# Side-chain chemistry of a nanobody against an Amycolatopsis anti-sigma factor antagonist

A protein surface that mixes short apolar side chains with charged ones and exposed backbone poses a double problem: a binder must cover the apolar parts closely without stranding polar groups away from water. Here the target is an anti-sigma factor antagonist from Amycolatopsis, possibly one domain of it, and the binder is a nanobody. All structures and outcomes are computed predictions, untested by experiment.

Target sequence: MENLRIRVEGSPAGKALILRVEGEVDALTLDRFARQLRQVLACAVAEGAVVLELQQVHFLSCAGAEVLAEAQRRFRELGVPVEVKASRAVLRALQVTGLSKLLSVPPVVA

Starting nanobody: EVQLVESGGGVVQPGGSLRLSCVASRIDLSKNTIAWYRQTPGNQRDWLATINPEGFTVYADSVKGRFTVSRDNAKNTVYLQMNSLRPEDTALYYCRDGPRNYWGQGTLVTVSS

This is the structural model for those sequences.
């Protein structure tokens, strides 16, 4: 079993790409995670919006949090709407690294 | 005046294969993100696959492992290779230059038992 699984789907309306991530973003999986975010960023320009479903991410390293934050900055620069659905582990990692404000975290946590 | 033309559709038995082509005029497909969609009557268009300028590809789960998108830069063409076709793959197939929202006319694929 791989420690990280990544799937991509189109939304029912065809206006968004959905990236579903499950497992752990650590030193062994970081490059795959970063590459997939880059692919989704490139494809989101074609589709217009992105949803990052990270509720099944059980561990996110500080480097992984920085990758997420950089992706959000790139999405904002391109005018691509992005929604992040975070697990507790993801929220904790973003808080510890001081990066939670760089993502539009759902107000349920705040 | 960008034009995208899909071709390669037809009638095929379940389990068969087809390769669709998307040819463009007036844009360099190797420098653009190109996506494939399909549409059945009465439904919205479904995203299938995308290829970006760096050569990265992403696929919808419903077609992952059966469909492959590729590019031939010398021919300014993007392909969709469709294997293990099923009756539910029957649809009108489109390629799209996403940022400019240009669509081709579509090519019809019919998978009949």
């Amino acid at each position: 079993m791989e420690n990280l699984r990544i799937r991509v789907e189109g939304s029912p309306a065809g206006k968004a790409l959905i990236l579903r991530v499950e497992g752990e973003v650590d030193a062994l999986t970081l490059d795959r995670f970063a590459r997939q975010l880059r692919q989704v960023l490139a494809c989101a320009v074609a589709e217009g919006a992105v949803v990052l479903e990270l509720q099944q991410v059980h561990f996110l390293s500080c480097a992984g949090a920085e990758v997420l934050a950089e992706a959000q900055r790139r999405f904002r620069e391109l005018g691509v709407p992005v929604e992040v659905k975070a697990s507790r582990a993801v929220l904790r990692a973003l808080q510890v690294t001081g990066l939670s404000k760089l993502l539009s975290v759902p107000p349920v946590v705040a | 005046e960008v034009q995208l033309v899909e071709s390669g559709g037809g009638v095929v038995q379940p389990g068969g294969s087809l390769r669709l082509s998307c040819v463009a005029s007036r844009i360099d497909l190797s420098k653009n993100t190109i996506a494939w969609y399909r549409q059945t009557p009465g439904n919205q268009r479904d995203w299938l696959a995308t290829i970006n300028p760096e050569g990265f590809t992403v696929y919808a789960d419903s077609v992952k492992g059966r469909f492959t998108v590729s590019r031939d830069n010398a021919k300014n063409t993007v392909y969709l290779q469709m294997n293990s076709l099923r009756p539910e793959d029957t649809a009108l197939y489109y390629c799209r230059d996403g940022p400019r929202n240009y669509w081709g006319q579509g090519t019809l694929v019919t998978v009949s038992s």

Numbering is sequential along each chain and follows no antibody scheme. Residues belong to the binder unless assigned to the target. Each design is built from the best so far, called the reference. The first reference is the starting nanobody, which has no reliably modelled binding position.

## 1. Positions 54, 58 and 98

E54→M and V58→S alter CDR2, and G98→I alters CDR3, all at positions without established contacts. After these substitutions, the binder is predicted to lose affinity relative to the reference. Its placement remains uncertain, so no contact explains the loss.

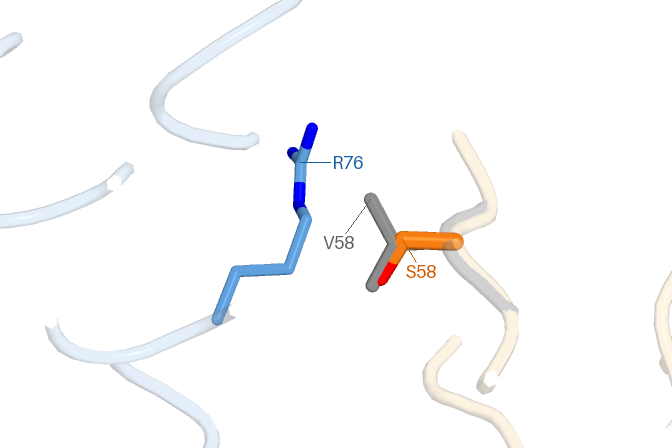
V58→S with target R76, the old binder overlaid on the new pose; old side chains are gray, new ones orange and target residues blue. Dashes in these pictures mark polar contacts in a single prediction; a bond that most other predictions lack is treated as absent in the text.

## 2. Positions 57 and 58

T57→L and V58→I enlarge adjacent CDR2 residues that have no known partners. Under this pair, predicted binding is essentially unaffected, and the reference stays. I58 lies against target V8 and C43, plausible company for an aliphatic group, while L57 finds no consistent contact.

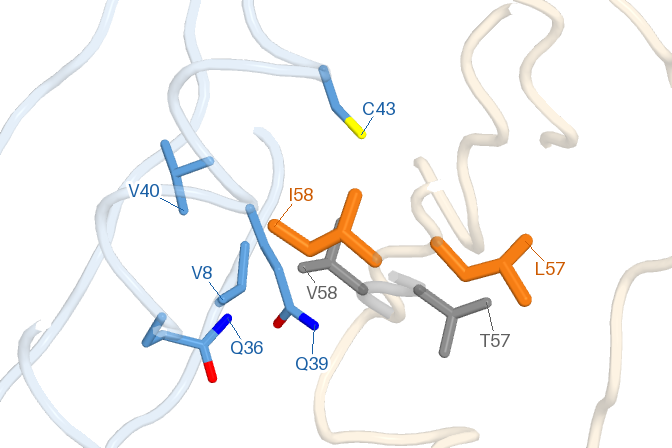
V58→I and T57→L with target V8, Q39, V40 and C43.

## 3. Positions 54 and 99

The E54→Y, P99→F variant puts aromatic rings into CDR2 and CDR3, replacing residues with no assigned contacts. It is predicted to be a weaker binder than the reference. No dependable pose emerges to show why.

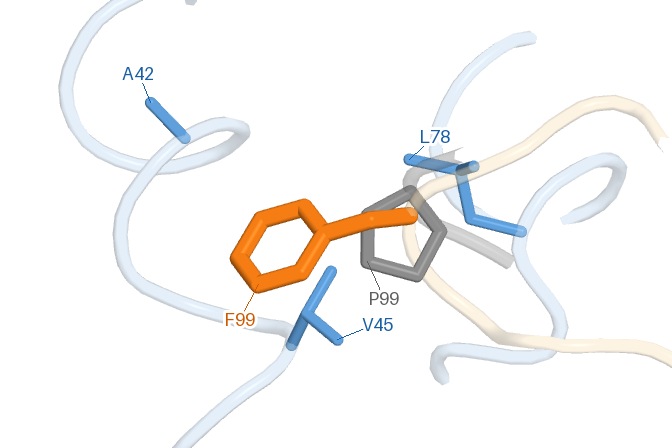
P99→F with target A42, V45 and L78, the old binder overlaid on the new pose.

## 4. Positions 52, 56 and 57

N52→M, F56→Q and T57→L redistribute polarity across CDR2, whose partners are still undefined. In the model, they likely make the binder looser than the reference. Its orientation again goes unresolved, leaving the cause open.

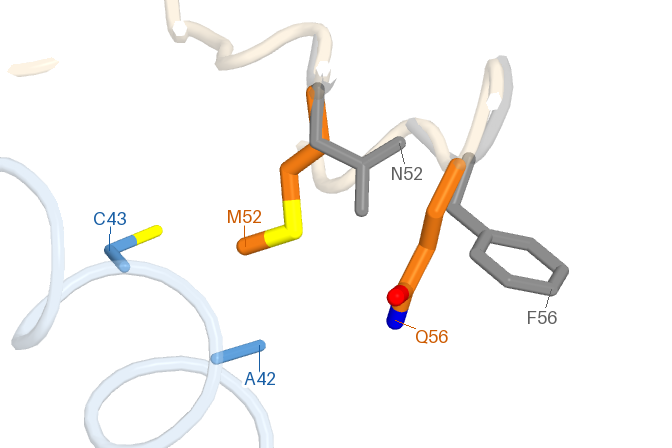
N52→M and F56→Q with target A42 and C43, the old binder overlaid on the new pose.

## 5. Positions 59, 99 and 101

Y59→I removes a CDR2 ring, while P99→D and N101→D make CDR3 more acidic; none of the old residues has a defined contact. In sum, the prediction is an improvement, and this design becomes the reference. The binder now has a discernible pose, but I59 only grazes target V8, D99 only grazes target V45, and D101 has no regular partner. Such light contacts do not explain the gain.

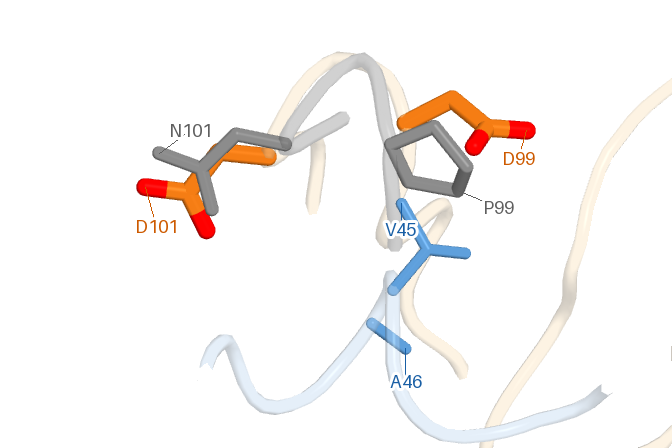
P99→D and N101→D with target V45 and A46.

## 6. Positions 33 and 99

T33→V removes the hydroxyl from a CDR1 residue resting on target V45, and D99→K reverses a charge at the edge of that same valine. After both, the binder shows approximate parity in predicted affinity, and the reference is retained. V33 brushes target A42, C43 and A46, while K99 makes no lasting contact. Unless the effects cancel, neither the hydroxyl nor the negative charge appears essential.

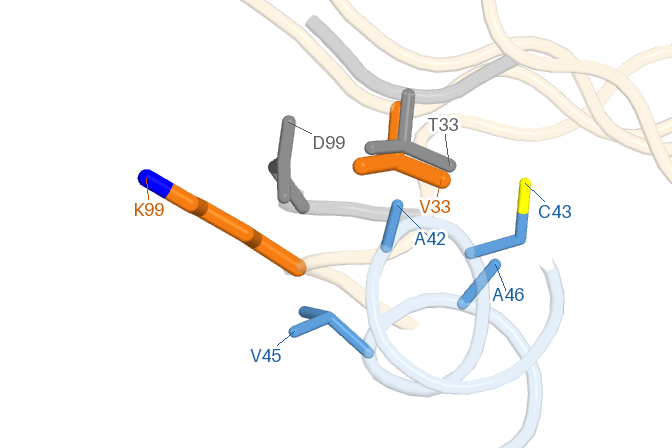
T33→V and D99→K with target A42, C43, V45 and A46.

## 7. Positions 98 and 99

G98→L adds a side chain where glycine skims target V45 and A46, and D99→N neutralizes its neighbour, which skims target V45. Under these substitutions, predicted binding is far better, giving a new reference.

L98 packs against target K15 and V45, and its backbone hydrogen-bonds to that lysine; N99 remains peripheral. The pose shifts as well: framework Y37 meets target A13 and hydrogen-bonds to the backbone of target G14, while framework Q44 reaches target P12. Leucine may bridge the lysine's hydrocarbon stem and the valine, seating the binder against the target loop, although its effect is not separated from that of N99.

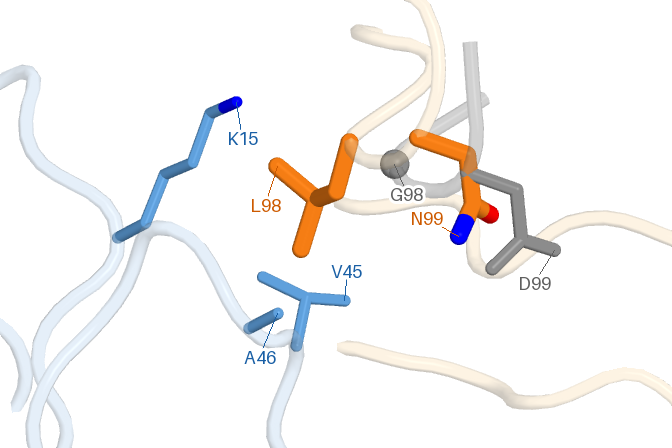
G98→L and D99→N with target K15, V45 and A46.

## 8. Positions 52, 57 and 96

This variant carries N52→P, T57→V and R96→S. In the reference, N52 lies on target A42 and C43 and hydrogen-bonds to the alanine's backbone, while T57 lightly touches target Q39 and C43. R96, in CDR3, hydrogen-bonds to the backbone of target A13 and G14 and lies along target K15 despite their like charges.

The variant is predicted to be much the weaker binder, with no reliable pose. Serine probably cannot reach the loop as arginine does, and proline may distort CDR2.

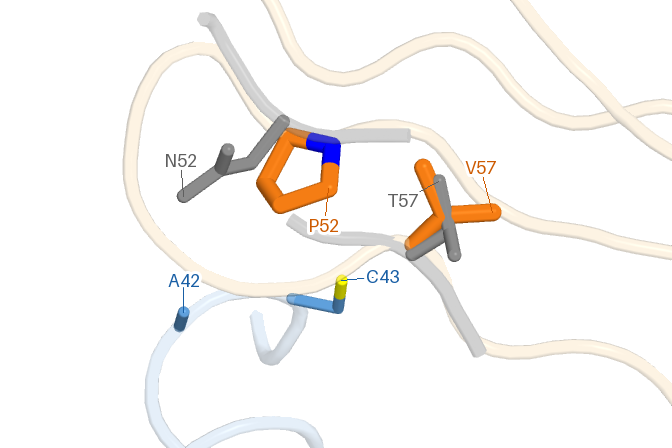
N52→P and T57→V with target A42 and C43, the variant overlaid on the earlier pose.

## 9. Positions 33 and 56

T33→F enlarges the residue on target V45, and F56→M replaces a ring lying on target Q39 and A42. By prediction, the pair likely makes the binder far looser, and its placement becomes uncertain. Since valine was tolerated at 33, crowding by the larger phenylalanine is plausible, though M56 may contribute.

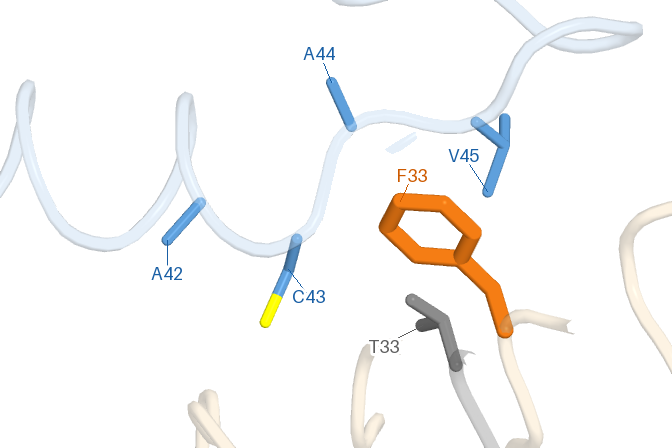
T33→F with target A42, C43, A44 and V45.

## 10. Positions 50, 56 and 57

T50→D and F56→D put carboxylates in place of CDR2 residues covering target C43 and target Q39 and A42, respectively. T57→I alters a marginal contact with target Q39 and C43. The computed result is a severe setback, without a settled pose. Burying acids against this uncharged stretch of helix would cost hydration and offer no salt bridge in return.

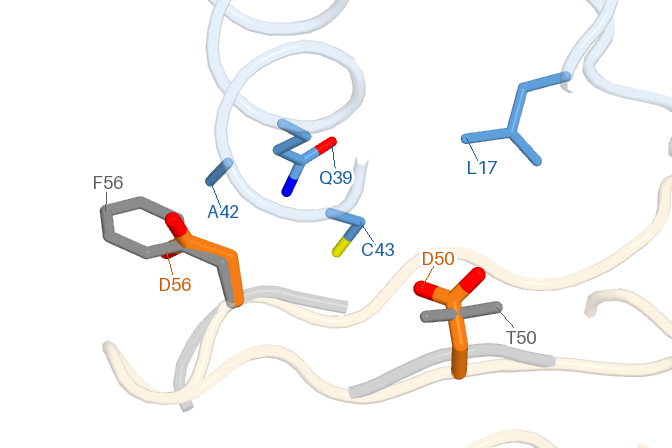
F56→D and T50→D with target L17, Q39, A42 and C43, the variant overlaid on the earlier pose.

## 11. Positions 98 and 99

L98→E charges the residue packed on target K15 and V45, and N99→F enlarges one that barely reaches the valine. After these substitutions, a large loss in affinity is predicted, and no trustworthy pose remains. Glutamate might seem a natural partner for lysine, but this position may need apolar packing instead. F99 could also be responsible.

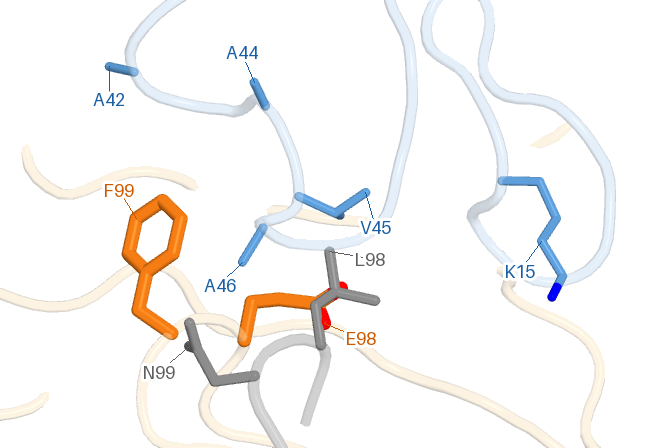
L98→E and N99→F with target K15, V45 and A46.

## 12. Positions 50 and 96

T50→V removes a hydroxyl beside target C43, and R96→N shortens the residue bonded to the backbone of target A13 and G14. Under this pair, modelled binding is far worse, with no clear orientation. Any relief of repulsion from target K15 is insufficient. The arginine's reach may matter more than that repulsion, though V50 is a confounding change.

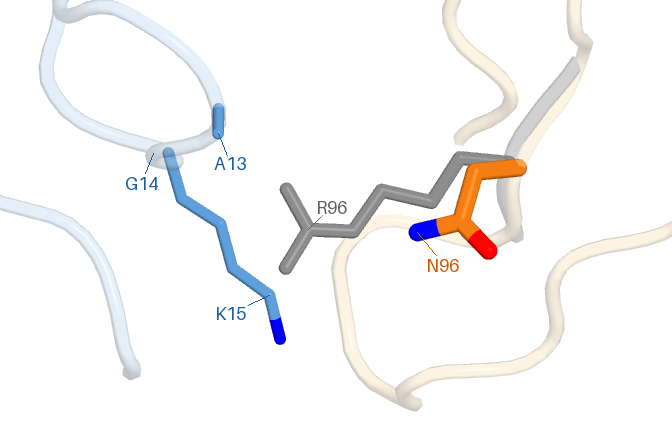
R96→N with target A13, G14 and K15, the variant overlaid on the earlier pose.

## 13. Positions 96, 98 and 101

The R96→T, L98→Y, D101→E variant alters the CDR3 residues gathered around target K15: R96 and L98 pack on it, and D101 now both packs on it and forms a salt bridge. The variant is expected to bind far more weakly, and it cannot be placed with confidence. Glutamate keeps the charge, which suggests that the shapes and lengths of this cluster also matter.

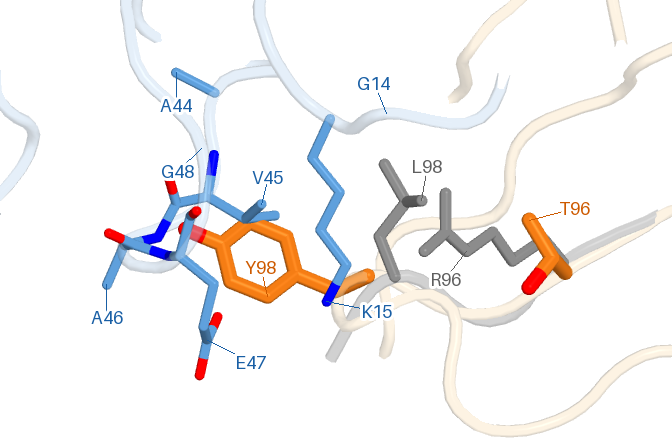
L98→Y and R96→T with target G14, K15 and V45, the variant overlaid on the earlier pose.

## 14. Positions 50 and 59

T50→I enlarges the residue against target C43, and I59→Y restores the original tyrosine where isoleucine grazes target V8. The model suggests a much looser binder, lacking a defined pose. Aspartate, valine and isoleucine at 50 all accompany losses, so threonine's size and hydroxyl may both count. Alternatively, the tyrosine may undo part of the gain of design 5.

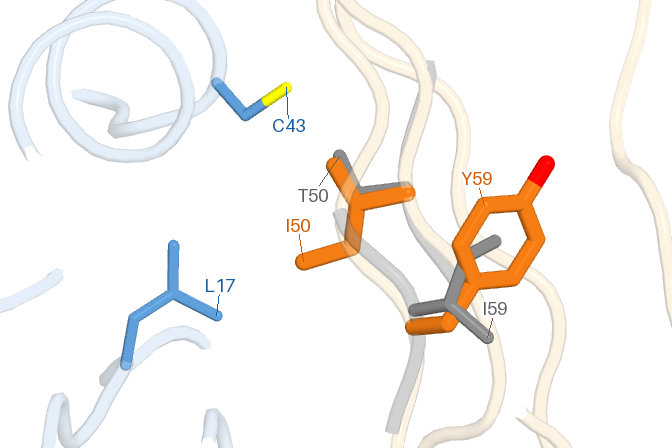
T50→I and I59→Y with target L17 and C43, the variant overlaid on the earlier pose.

## 15. Positions 52 and 56

N52→S shortens the residue that hydrogen-bonds to target A42 and touches target C43, while F56→L trims the ring on target Q39 and A42. The predicted outcome is an improvement, and both substitutions enter the reference. S52 and L56 each pack on target A42, the hydrogen bond disappears, and T33 gains contact with target C43. Smaller side chains may let the helix settle closer, making that bond dispensable.

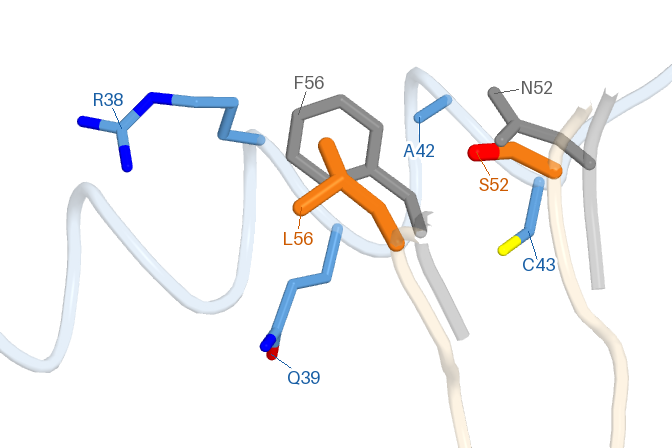
F56→L and N52→S with target R38, Q39, A42 and C43.

## 16. Positions 52, 98 and 101

S52→Y places a ring at the contact with target A42. L98→M unbranches the residue on target K15 and V45, and D101→P removes the salt bridge to that lysine. After these substitutions, predicted affinity falls sharply and the pose is no longer secure. Crowding at the helix and disruption of CDR3 are both plausible, so methionine cannot be judged alone.

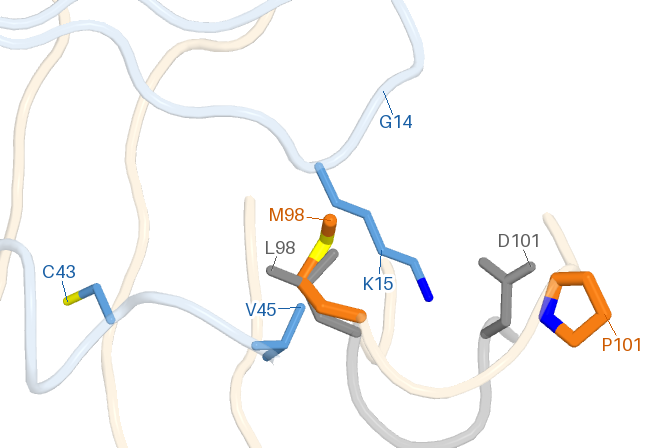
L98→M and D101→P with target G14, K15, C43 and V45, the variant overlaid on the earlier pose.

## 17. Positions 58 and 101

V58→I enlarges a residue nestled among target L17, Q39, V40 and C43, and D101→N neutralizes the partner of target K15. Under this pair, predicted binding is worse, and the reference stands. I58 keeps the same neighbours, whereas N101 loses the salt bridge and scarcely touches the lysine. The missing charge is therefore the likelier cause.

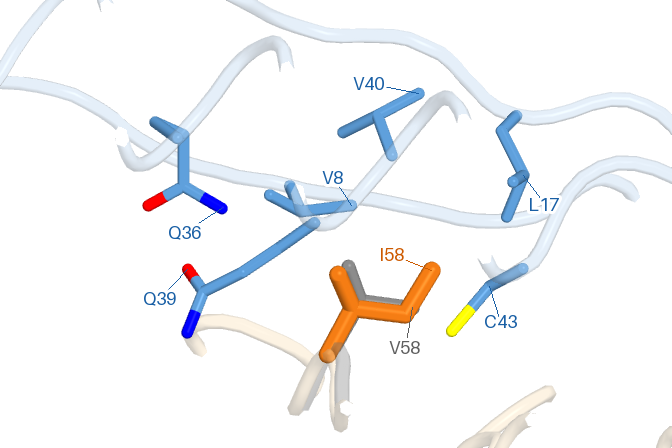
V58→I with target V8, L17, Q39, V40 and C43.

## 18. Positions 52 and 57

The S52→Y, T57→K variant enlarges the residue on target A42 and adds charge at the fringe of target Q39 and C43. It is predicted to be by far the weaker binder, with no credible pose. As in design 16, tyrosine may be too bulky at 52, although K57 could add to the loss.

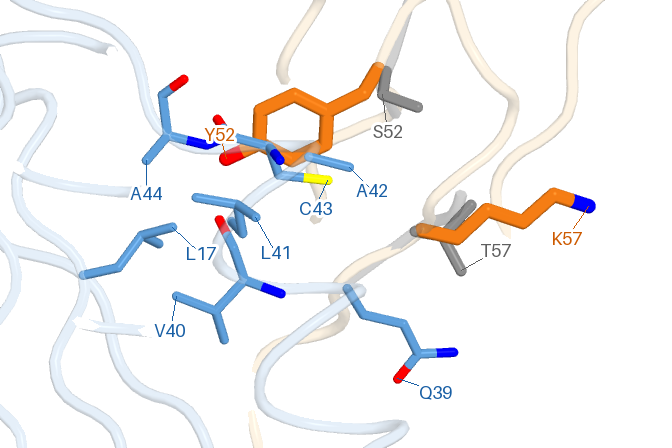
S52→Y and T57→K with target Q39, A42 and C43, the variant overlaid on the earlier pose.

## The resulting interface

Design 15 is the best overall, with a confidently modelled interface and far stronger predicted binding than the start. It carries N52→S, F56→L, Y59→I, G98→L, P99→N (by way of aspartate) and N101→D.

Final nanobody: EVQLVESGGGVVQPGGSLRLSCVASRIDLSKNTIAWYRQTPGNQRDWLATISPEGLTVIADSVKGRFTVSRDNAKNTVYLQMNSLRPEDTALYYCRDLNRDYWGQGTLVTVSS

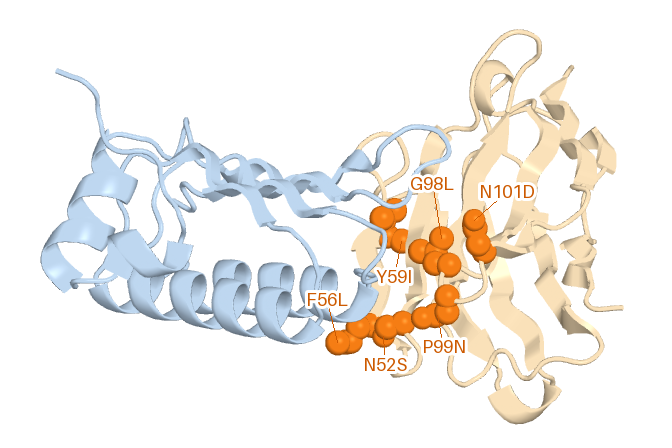
The final complex, with the target pale blue, the binder pale orange and side chains that differ from the start as orange spheres.

Because the substitutions came in groups, preferences at single positions remain inferences. At the target loop from P12 to K15, the predictions favor a CDR3 with a long hydrogen-bond donor in R96, an aliphatic L98 spanning target K15 and V45, and an acidic D101 paired with the lysine. Framework Y37, Q44 and R45 also hold this loop, while W47 and D61 engage the target strand running from R7 to G10. These framework positions were never varied.

Around target A42 and C43, the predictions favor compact, uncharged side chains: T33, T50, S52 and L56, with V58 reaching target L17 and V40. They disfavor large rings at 33 and 52, acids facing the helix, replacing T50 or L98, shortening R96 and removing the charge of D101.